Student: How does a nanobody grip a site where aromatic and aliphatic side chains lie among charges of both signs? The target is a Surface-adhesin protein E-like domain-containing protein from Cyanophyceae.

Target sequence: MKKFLQLLTISCLLSVAPAARAVEWVQVVVNQVGDKFFVDRDTLDPKGNGDIVWFWEHREFLQPNNAFLEEDIGQPLYAVTVYRSVDCTNYSERQRQIIAYDREKRVIRRFNYGDTGRLYRPMNGSSSAQVLEYVCKQVSQ

Starting nanobody: QVQLVESGGGLVQAGGSLRLSCAASGFTFGHHPMYWYRQAPGKEREWVAAIITFFGSTEYADSVKGRFTISRDNAKNTVYLQMNSLKPEDTAVYYCYVFVRKDYWGQGTQVTVSA

In silico complex, binder last:
Amino acid sequence: MKKFLQLLTISCLLSVAPAARAVEWVQVVVNQVGDKFFVDRDTLDPKGNGDIVWFWEHREFLQPNNAFLEEDIGQPLYAVTVYRSVDCTNYSERQRQIIAYDREKRVIRRFNYGDTGRLYRPMNGSSSAQVLEYVCKQVSQ
Amino acid sequence: QVQLVESGGGLVQAGGSLRLSCAASGFTFGHHPMYWYRQAPGKEREWVAAIITFFGSTEYADSVKGRFTISRDNAKNTVYLQMNSLKPEDTAVYYCYVFVRKDYWGQGTQVTVSA
């Protein structure tokens, strides 16, 4: 009768292949109300001798922040992923694309402003200004 | 230079499947939203599917939900469109698209679904 049955351990050679390089989002700042600001360092895209930098930012809002958008989306806004460009000589910026998310991380709406996005200049010392300072410092190194 | 090159189109019978590929170069792949569009003869180009960055969400046009799946392979710099349960009305040229400072389109790949 066969009782030894393969109680033997199978030496499984676990070959963990290197994971494909994941998108690395750096948390740059958390503001006073708990909103988190992230930058995708790998998309920092300097032009004009580094004076103009295009990049992706992600913001997560602890409480809904519909005032972020000019358009009414008809529901609470909990996060945005924003394609921005900054002029590092004066810290003016444009929002080029916006992806808006609900509380369940589902896309509510996408906006493509491209070159028609308004110029903004964040208030000195604001979390938005700190993001631009981070971005401009990263490309000047 | 951003380049997008589609492949995998062809002729298929209704109910069949195809997988389209979009080989991408000249930008930080996987870090920008990427999209599939299609254009049938005599019609305007229409959005089909999107793959978004931060959360990795996918979005689909109502006409393809449940039948098409967008995905990406960052190691191969390639975006895919798996198309199942194909219908004659899916016949079109399919385009890969990305926005990296400006619009970039691939050359397109023809999909023809016979009745």
């Amino acid at each position: 009768m066969k009782k030894f049955l393969q109680l033997l351990t199978i030496s499984c050679l676990l070959s963990v292949a290197p994971a494909a390089r994941a998108v690395e989002w750096v948390q740059v700042v958390v503001n006073q109300v708990g909103d988190k600001f992230f930058v995708d360092r790998d998309t920092l895209d300097p032009k004009g001798n580094g004076d103009i930098v295009w990049f992706w930012e992600h913001r997560e809002f602890l409480q809904p922040n519909n005032a972020f958008l000019e358009e009414d989306i008809g529901q609470p806004l909990y996060a945005v992923t924003v394609y921005r460009s900054v002029d590092c000589t004066n810290y003016s910026e444009r929002q080029r694309q916006i992806i808006a998310y609900d509380r369940e991380k589902r896309v509510i709406r996408r906006f493509n402003y491209g070159d028609t996005g308004r110029l903004y200049r964040p208030m000195n010392g604001s979390s938005s200004a700190q993001v631009l300072e981070y971005v401009c410092k990263q490309v000047s190194q | 230079q951003v380049q997008l090159v589609e492949s995998g189109g062809g002729l298929v019978q209704a109910g069949g499947s195809l997988r389209l590929s979009c080989a991408a170069s000249g930008f930080t792949f996987g870090h920008h939203p990427m999209y599939w569009y299609r254009q049938a003869p005599g019609k305007e180009r229409e959005w089909v599917a999107a793959i978004i960055t931060f959360f990795g969400s996918t979005e689909y046009a109502d006409s393809v939900k449940g039948r098409f799946t967008i995905s990406r392979d960052n190691a191969k710099n390639t975006v895919y469109l798996q198309m199942n349960s194909l219908k004659p009305e899916d016949t079109a040229v399919y385009y890969c698209y990305v926005f990296v400072r400006k619009d970039y389109w691939g050359q397109g790949t023809q999909v023809t679904v016979s009745a």

Tutor: It has to cover the greasy surface without stranding polar groups. At the start, the binder's CDR1 lies against target D40 and W56, CDR2 against target W25, H58 and I99, and CDR3 reaches target D45. Numbering runs sequentially along each chain, not by an antibody scheme. All structures here are models, and every effect on binding is an estimate that no experiment has checked.

Student: The first trial edits the binder with F55->Y in CDR2 and R101->K in CDR3. What happens?

Tutor: The pair gives a predicted gain and becomes the baseline. Y55 keeps phenylalanine's packing against target H58, Y101 and K105, and adds hydrogen bonds to target H58 and E60. Binder K101 retains the salt bridge to target D45 but no longer crowds the positive target K47. Either edit could be responsible.

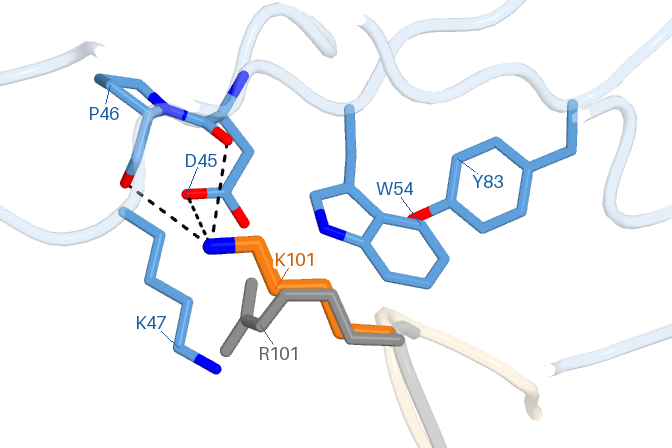
R101->K is shown beside target D45, K47 and W54, with the old side chain gray, the new one orange and target residues blue. Dashes in these pictures mark polar contacts in a single prediction; only those that persist from model to model count as bonds in the text.

Student: What about S57->A in CDR2 with K101->R?

Tutor: This scores below the baseline, which stays. Alanine cannot make serine's hydrogen bond to the backbone of target K105, and arginine again approaches target K47. Repulsion is a plausible cost, though it isn't isolated.

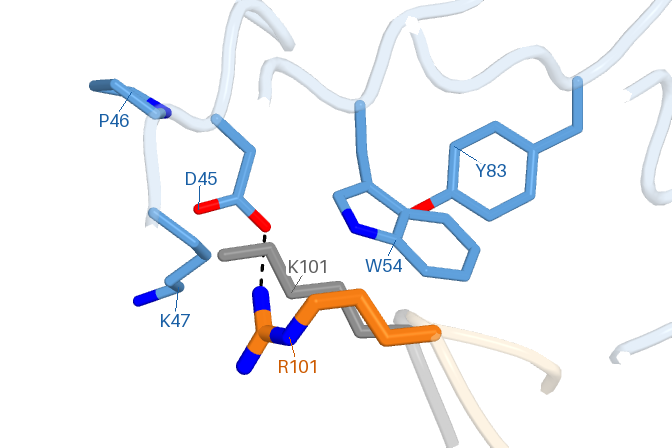
K101->R is shown with target D45, K47, W54 and Y83.

Student: And A50->W in CDR2 with K101->S?

Tutor: A large predicted loss, with no reliable placement of the binder. A50 only grazes target R110, and tryptophan may not fit there. Serine also lacks the charge to pair with target D45.

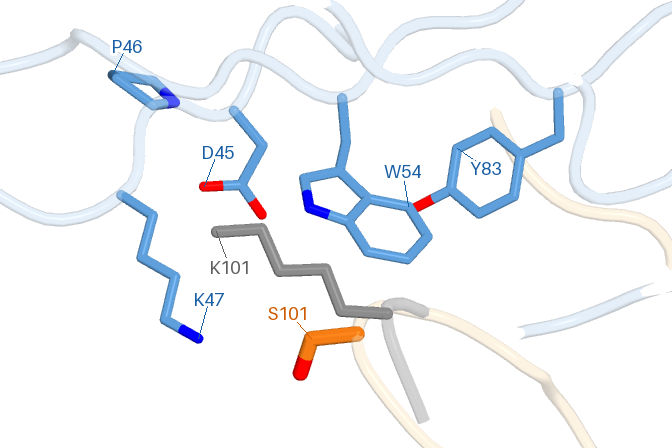
K101->S is overlaid on the baseline pose near target D45, K47 and W54.

Student: How does H31->R in CDR1 fare with Y55->F?

Tutor: It is predicted to impair binding. R31 trades histidine's hydrogen bond to target D40 for a salt bridge, and touches target E24 but leaves target D42. F55 keeps its packing but loses the hydrogen bonds to target H58 and E60. The new charge pair apparently cannot offset what is given up.

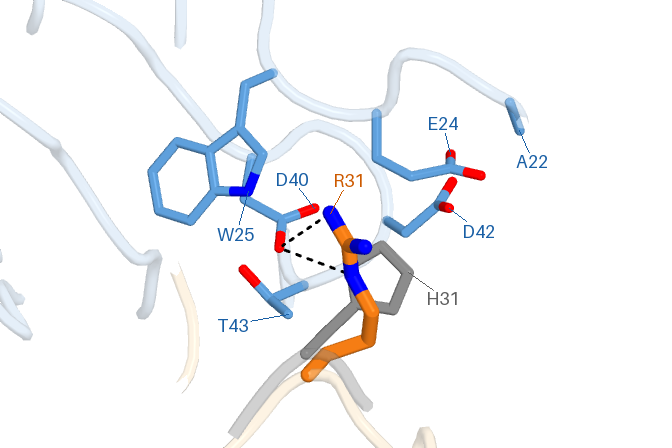
H31->R is shown among target E24, D40, D42 and T43.

Student: What do Y55->L and S57->D do?

Tutor: The modelled interface deteriorates sharply, and the binding position becomes uncertain. Leucine has neither the ring nor the hydroxyl that Y55 presents to target H58. Aspartate puts a charge where serine bonds to the backbone of target K105, possibly a poor match for a backbone carbonyl.

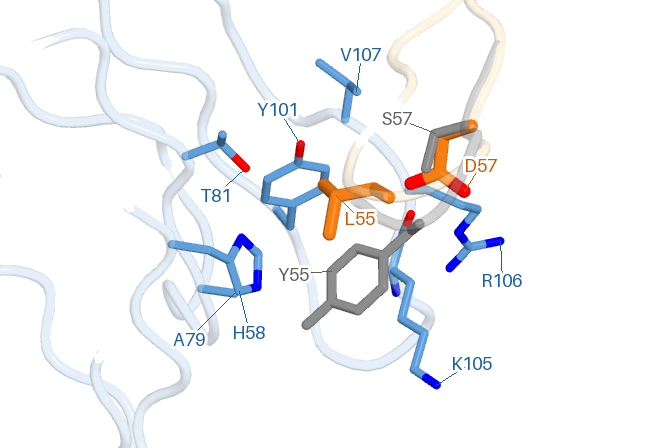
Y55->L and S57->D are overlaid on the baseline pose beside target H58, Y101 and K105.

Student: What follows from I52->F and S57->A, both in CDR2?

Tutor: They are predicted to improve binding, and both join the baseline. I52 packs only against target I99, whereas F52 also reaches target V107 and R110, a surface suited to a flat, nonpolar ring. A57 loses the backbone hydrogen bond and merely brushes the target. The wider packing probably explains the gain, and serine's bond appears dispensable here.

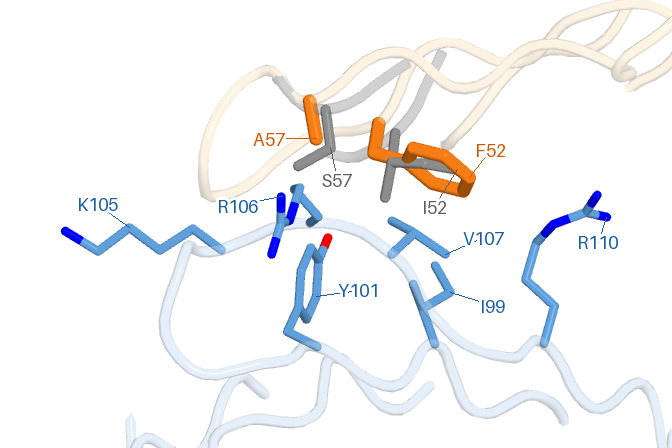
I52->F and S57->A are shown with target I99, K105, V107 and R110.

Student: And F54->V in CDR2 with F99->G in CDR3?

Tutor: The modelled interface improves, so both are carried forward. Binder V54 stays against target W25 and H58, exchanging contact with target F38 for target Y101. Binder G99 gives up nearly all of phenylalanine's packing on target Y83 and Q97. Less bulk may let the loops settle, but the contacts alone don't explain the gain.

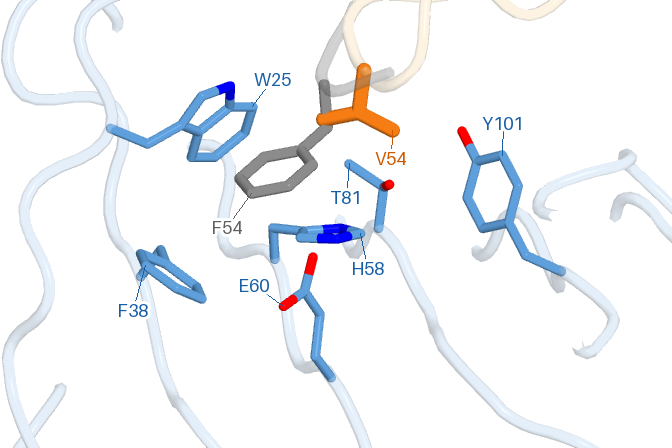
F54->V is shown among target W25, F38, H58 and Y101.

Student: What is the result of F29->Y in CDR1 with F52->R?

Tutor: It scores far below the baseline and yields no dependable complex. Binder F29 has no stable target contact, so suspicion falls on R52, which would bring a positive charge to target I99 and V107, beside the positive target R110. An effect of Y29 on loop shape remains possible.

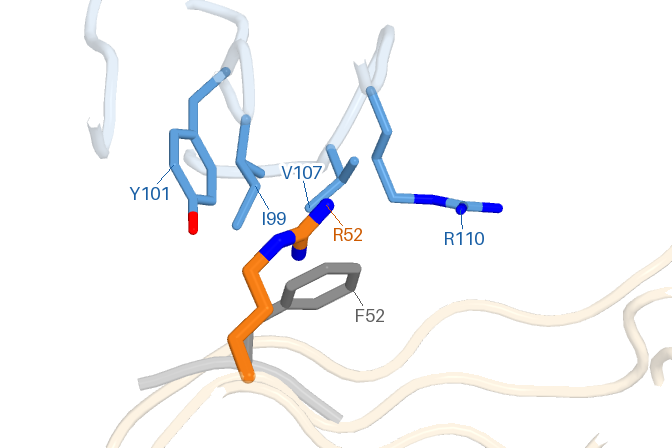
F52->R is overlaid on the baseline pose near target I99, V107 and R110.

Student: How about V54->N and E59->Q in CDR2?

Tutor: They are predicted to diminish binding greatly, leaving the arrangement unresolved. Asparagine would put a polar amide against the rings of target W25, H58 and Y101. Glutamine resembles E59 in shape but cannot keep its salt bridge to target R110. Both could be costly.

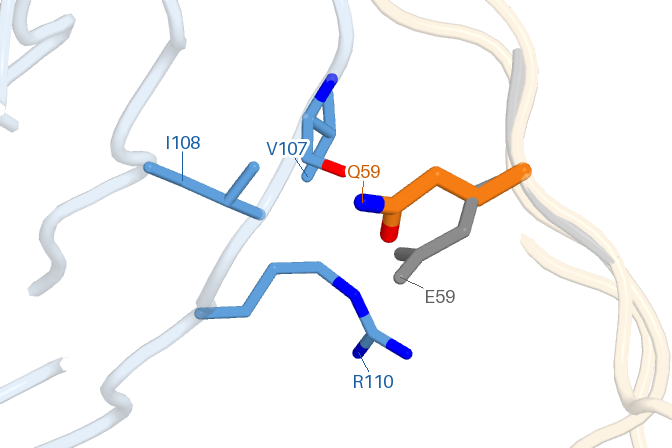
E59->Q is overlaid on the baseline pose beside target V107, I108 and R110.

Student: What if the edits are F52->L and Y55->I?

Tutor: That brings a large predicted loss, without a trustworthy pose. Both positions stay hydrophobic, but leucine may not span target I99, V107 and R110, and isoleucine cannot hydrogen-bond to target H58 or E60. Greasiness alone seems insufficient for this pair.

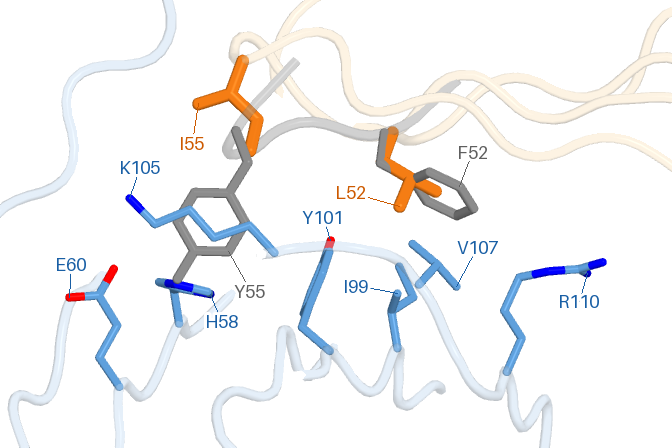
F52->L and Y55->I are overlaid on the baseline pose with target H58, E60, I99 and R110.

Student: And F29->I with Y55->R?

Tutor: Binding is predicted to be much weaker, and no clear docking emerges. Arginine could in principle pair with target E60, but it would lose tyrosine's ring packing and sit near target K105. Any effect of I29 is probably indirect.

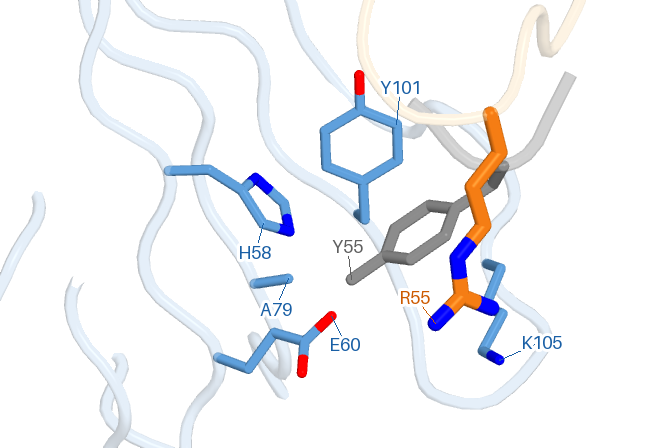
Y55->R is overlaid on the baseline pose near target H58, E60 and K105.

Student: What comes of H32->W in CDR1 with Y55->D?

Tutor: The design scores far below the baseline, its orientation undetermined. Binder H32 hydrogen-bonds to target W56 and rests against target Y83, an arrangement that bulkier tryptophan may disrupt. Aspartate would replace a neutral hydrogen-bonding ring with a negative charge near target E60.

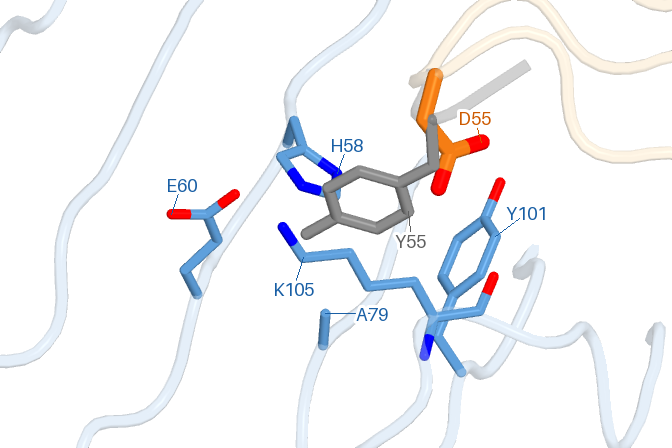
Y55->D is overlaid on the baseline pose beside target H58, E60 and Y101.

Student: How do P33->L in CDR1 and T53->G in CDR2 turn out?

Tutor: They are predicted to impair binding severely, with no convincing fit. Binder P33 nestles against target W56 and I99, while T53 only skims target V23, W25 and T81. Replacing proline and introducing glycine both free the backbone, so the loops may lose their shape.

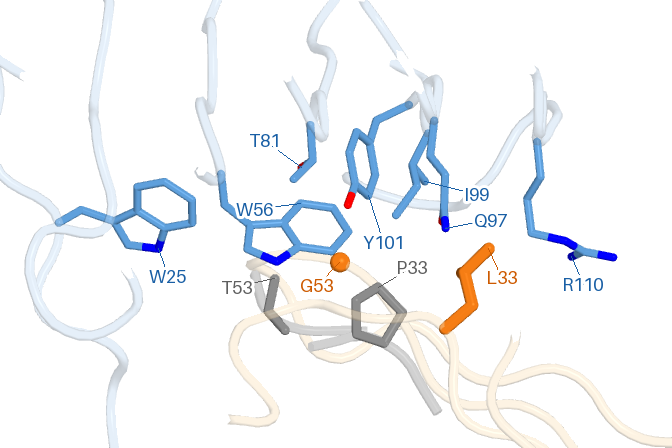
P33->L and T53->G are shown with target W25, W56, T81 and I99.

Student: What about Y35->D in CDR1 with Y55->R?

Tutor: The predicted loss is large. D35 replaces tyrosine's packing on target R110 with a salt bridge, but the binder's framework W47 and its E59 both lose their hold on that arginine. R55 makes no lasting target contact. One attractive charge pair seems poor compensation for the surrounding network.

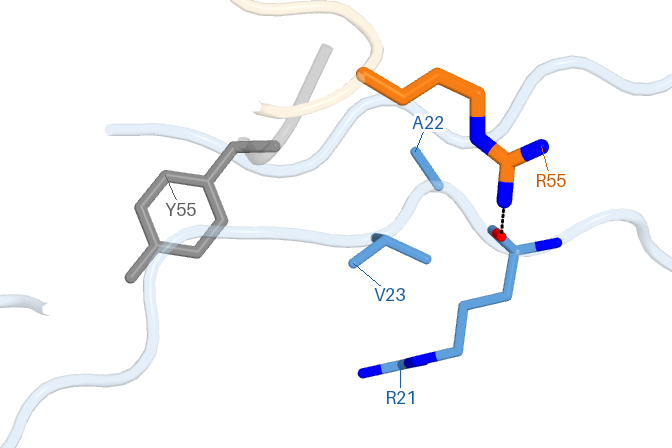
Y55->R is shown near target R21, A22 and V23, with the old binder overlaid on the new pose.

Student: And F52->W with T53->S?

Tutor: The modelled interface deteriorates markedly. W52 still touches target I99, V107 and R110, and S53 slips away from target T81. Elsewhere, binder H32 loses target Y83, binder W47 loses target R110, and binder V54 loses target Y101. The larger ring may push the binder out of register, though serine could contribute.

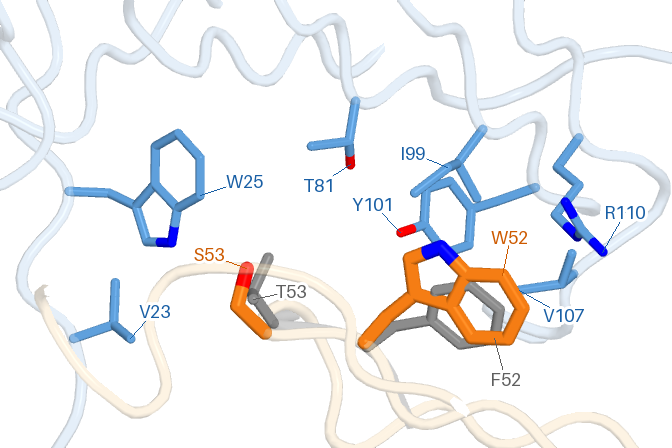
F52->W and T53->S are shown with target W25, T81, I99, V107 and R110.

Student: What happens with Y55->H and G99->M?

Tutor: They are predicted to diminish binding substantially. Histidine is aromatic and polar, yet H55 keeps only the packing on target K105, perhaps because it is too short to bond as tyrosine does to target H58 and E60. Binder M99 packs against target Q97 where glycine hardly reaches, without rescuing the pair.

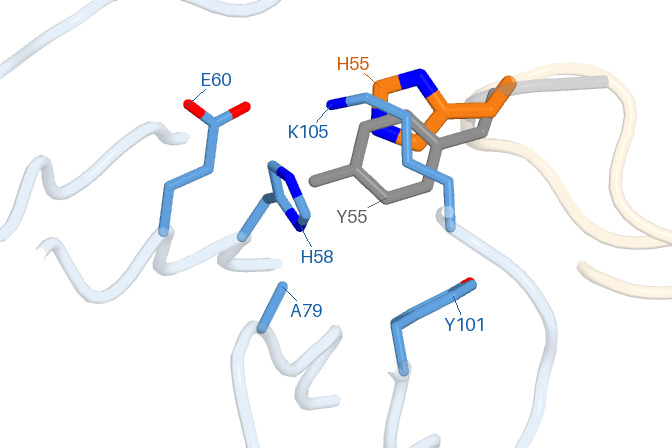
Y55->H is shown beside target H58, E60, Y101 and K105.

Student: How does F29->K do with Y55->G?

Tutor: It scores far below the baseline, and the binder finds no definite position. Glycine removes the whole side chain that engages target H58, E60, Y101 and K105. Lysine replaces a residue without steady target contact, though it might unsettle CDR1.

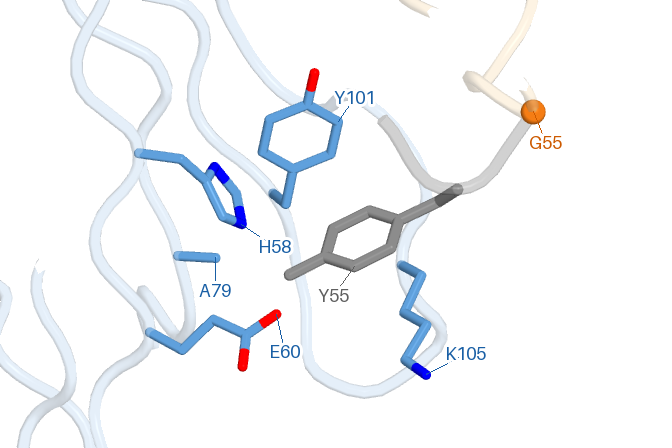
Y55->G is overlaid on the baseline pose near target H58, E60, Y101 and K105.

Student: And H31->Y with Y55->I?

Tutor: This is a large predicted loss, with the pose again in doubt. Binder H31 fits among target V23, D40, D42 and T43 and hydrogen-bonds to D40, which a longer tyrosine may not manage. Isoleucine again removes Y55's ring and hydroxyl, so the blame can't be divided.

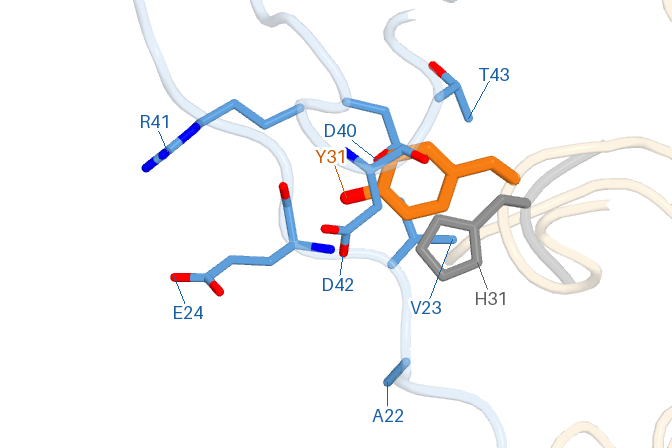
H31->Y is overlaid on the baseline pose among target V23, D40, D42 and T43.

Student: Which design comes out best overall?

Tutor: The one carrying I52->F, F54->V, F55->Y, S57->A, F99->G and R101->K. It scores far above the start, and its interface is predicted with confidence.

Final nanobody: QVQLVESGGGLVQAGGSLRLSCAASGFTFGHHPMYWYRQAPGKEREWVAAIFTVYGATEYADSVKGRFTISRDNAKNTVYLQMNSLKPEDTAVYYCYVGVKKDYWGQGTQVTVSA

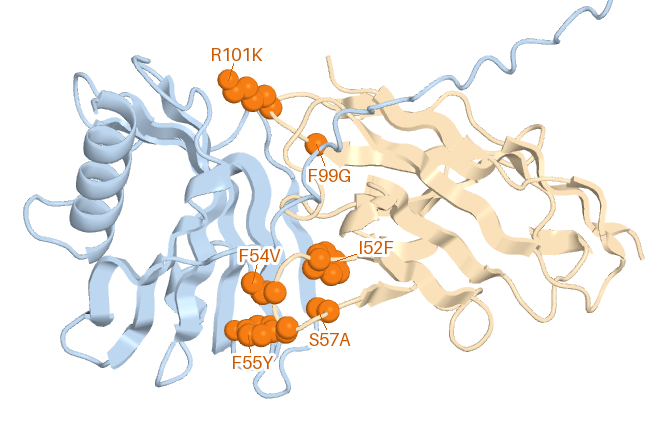
The final complex has the target in pale blue, the binder in pale orange and the side chains that differ from the start as orange spheres.

Student: So what does this target want from a binder?

Tutor: Since the edits come in pairs, each preference is an inference. In CDR2, the predictions favor tyrosine at binder position 55, packing against target H58, Y101 and K105 and hydrogen-bonding to target H58 and E60. Every trial that replaces it scores lower. They favor phenylalanine at binder 52 across target I99, V107 and R110, and a compact nonpolar valine at binder 54. Binder Y35, W47 and E59 complete the packing and charge pairing around target R110.

In CDR1, the favored design keeps H31 against target D40, and H32 and P33 against target W56. In CDR3, it uses lysine at binder 101 to reach target D45 while staying clear of target K47. Binder positions 57 and 99 can be small.

The predictions argue against charges at binder 52 or 55, extra bulk at binder 50, a ring larger than phenylalanine at binder 52, and new salt bridges that come at the expense of existing packing and hydrogen bonds.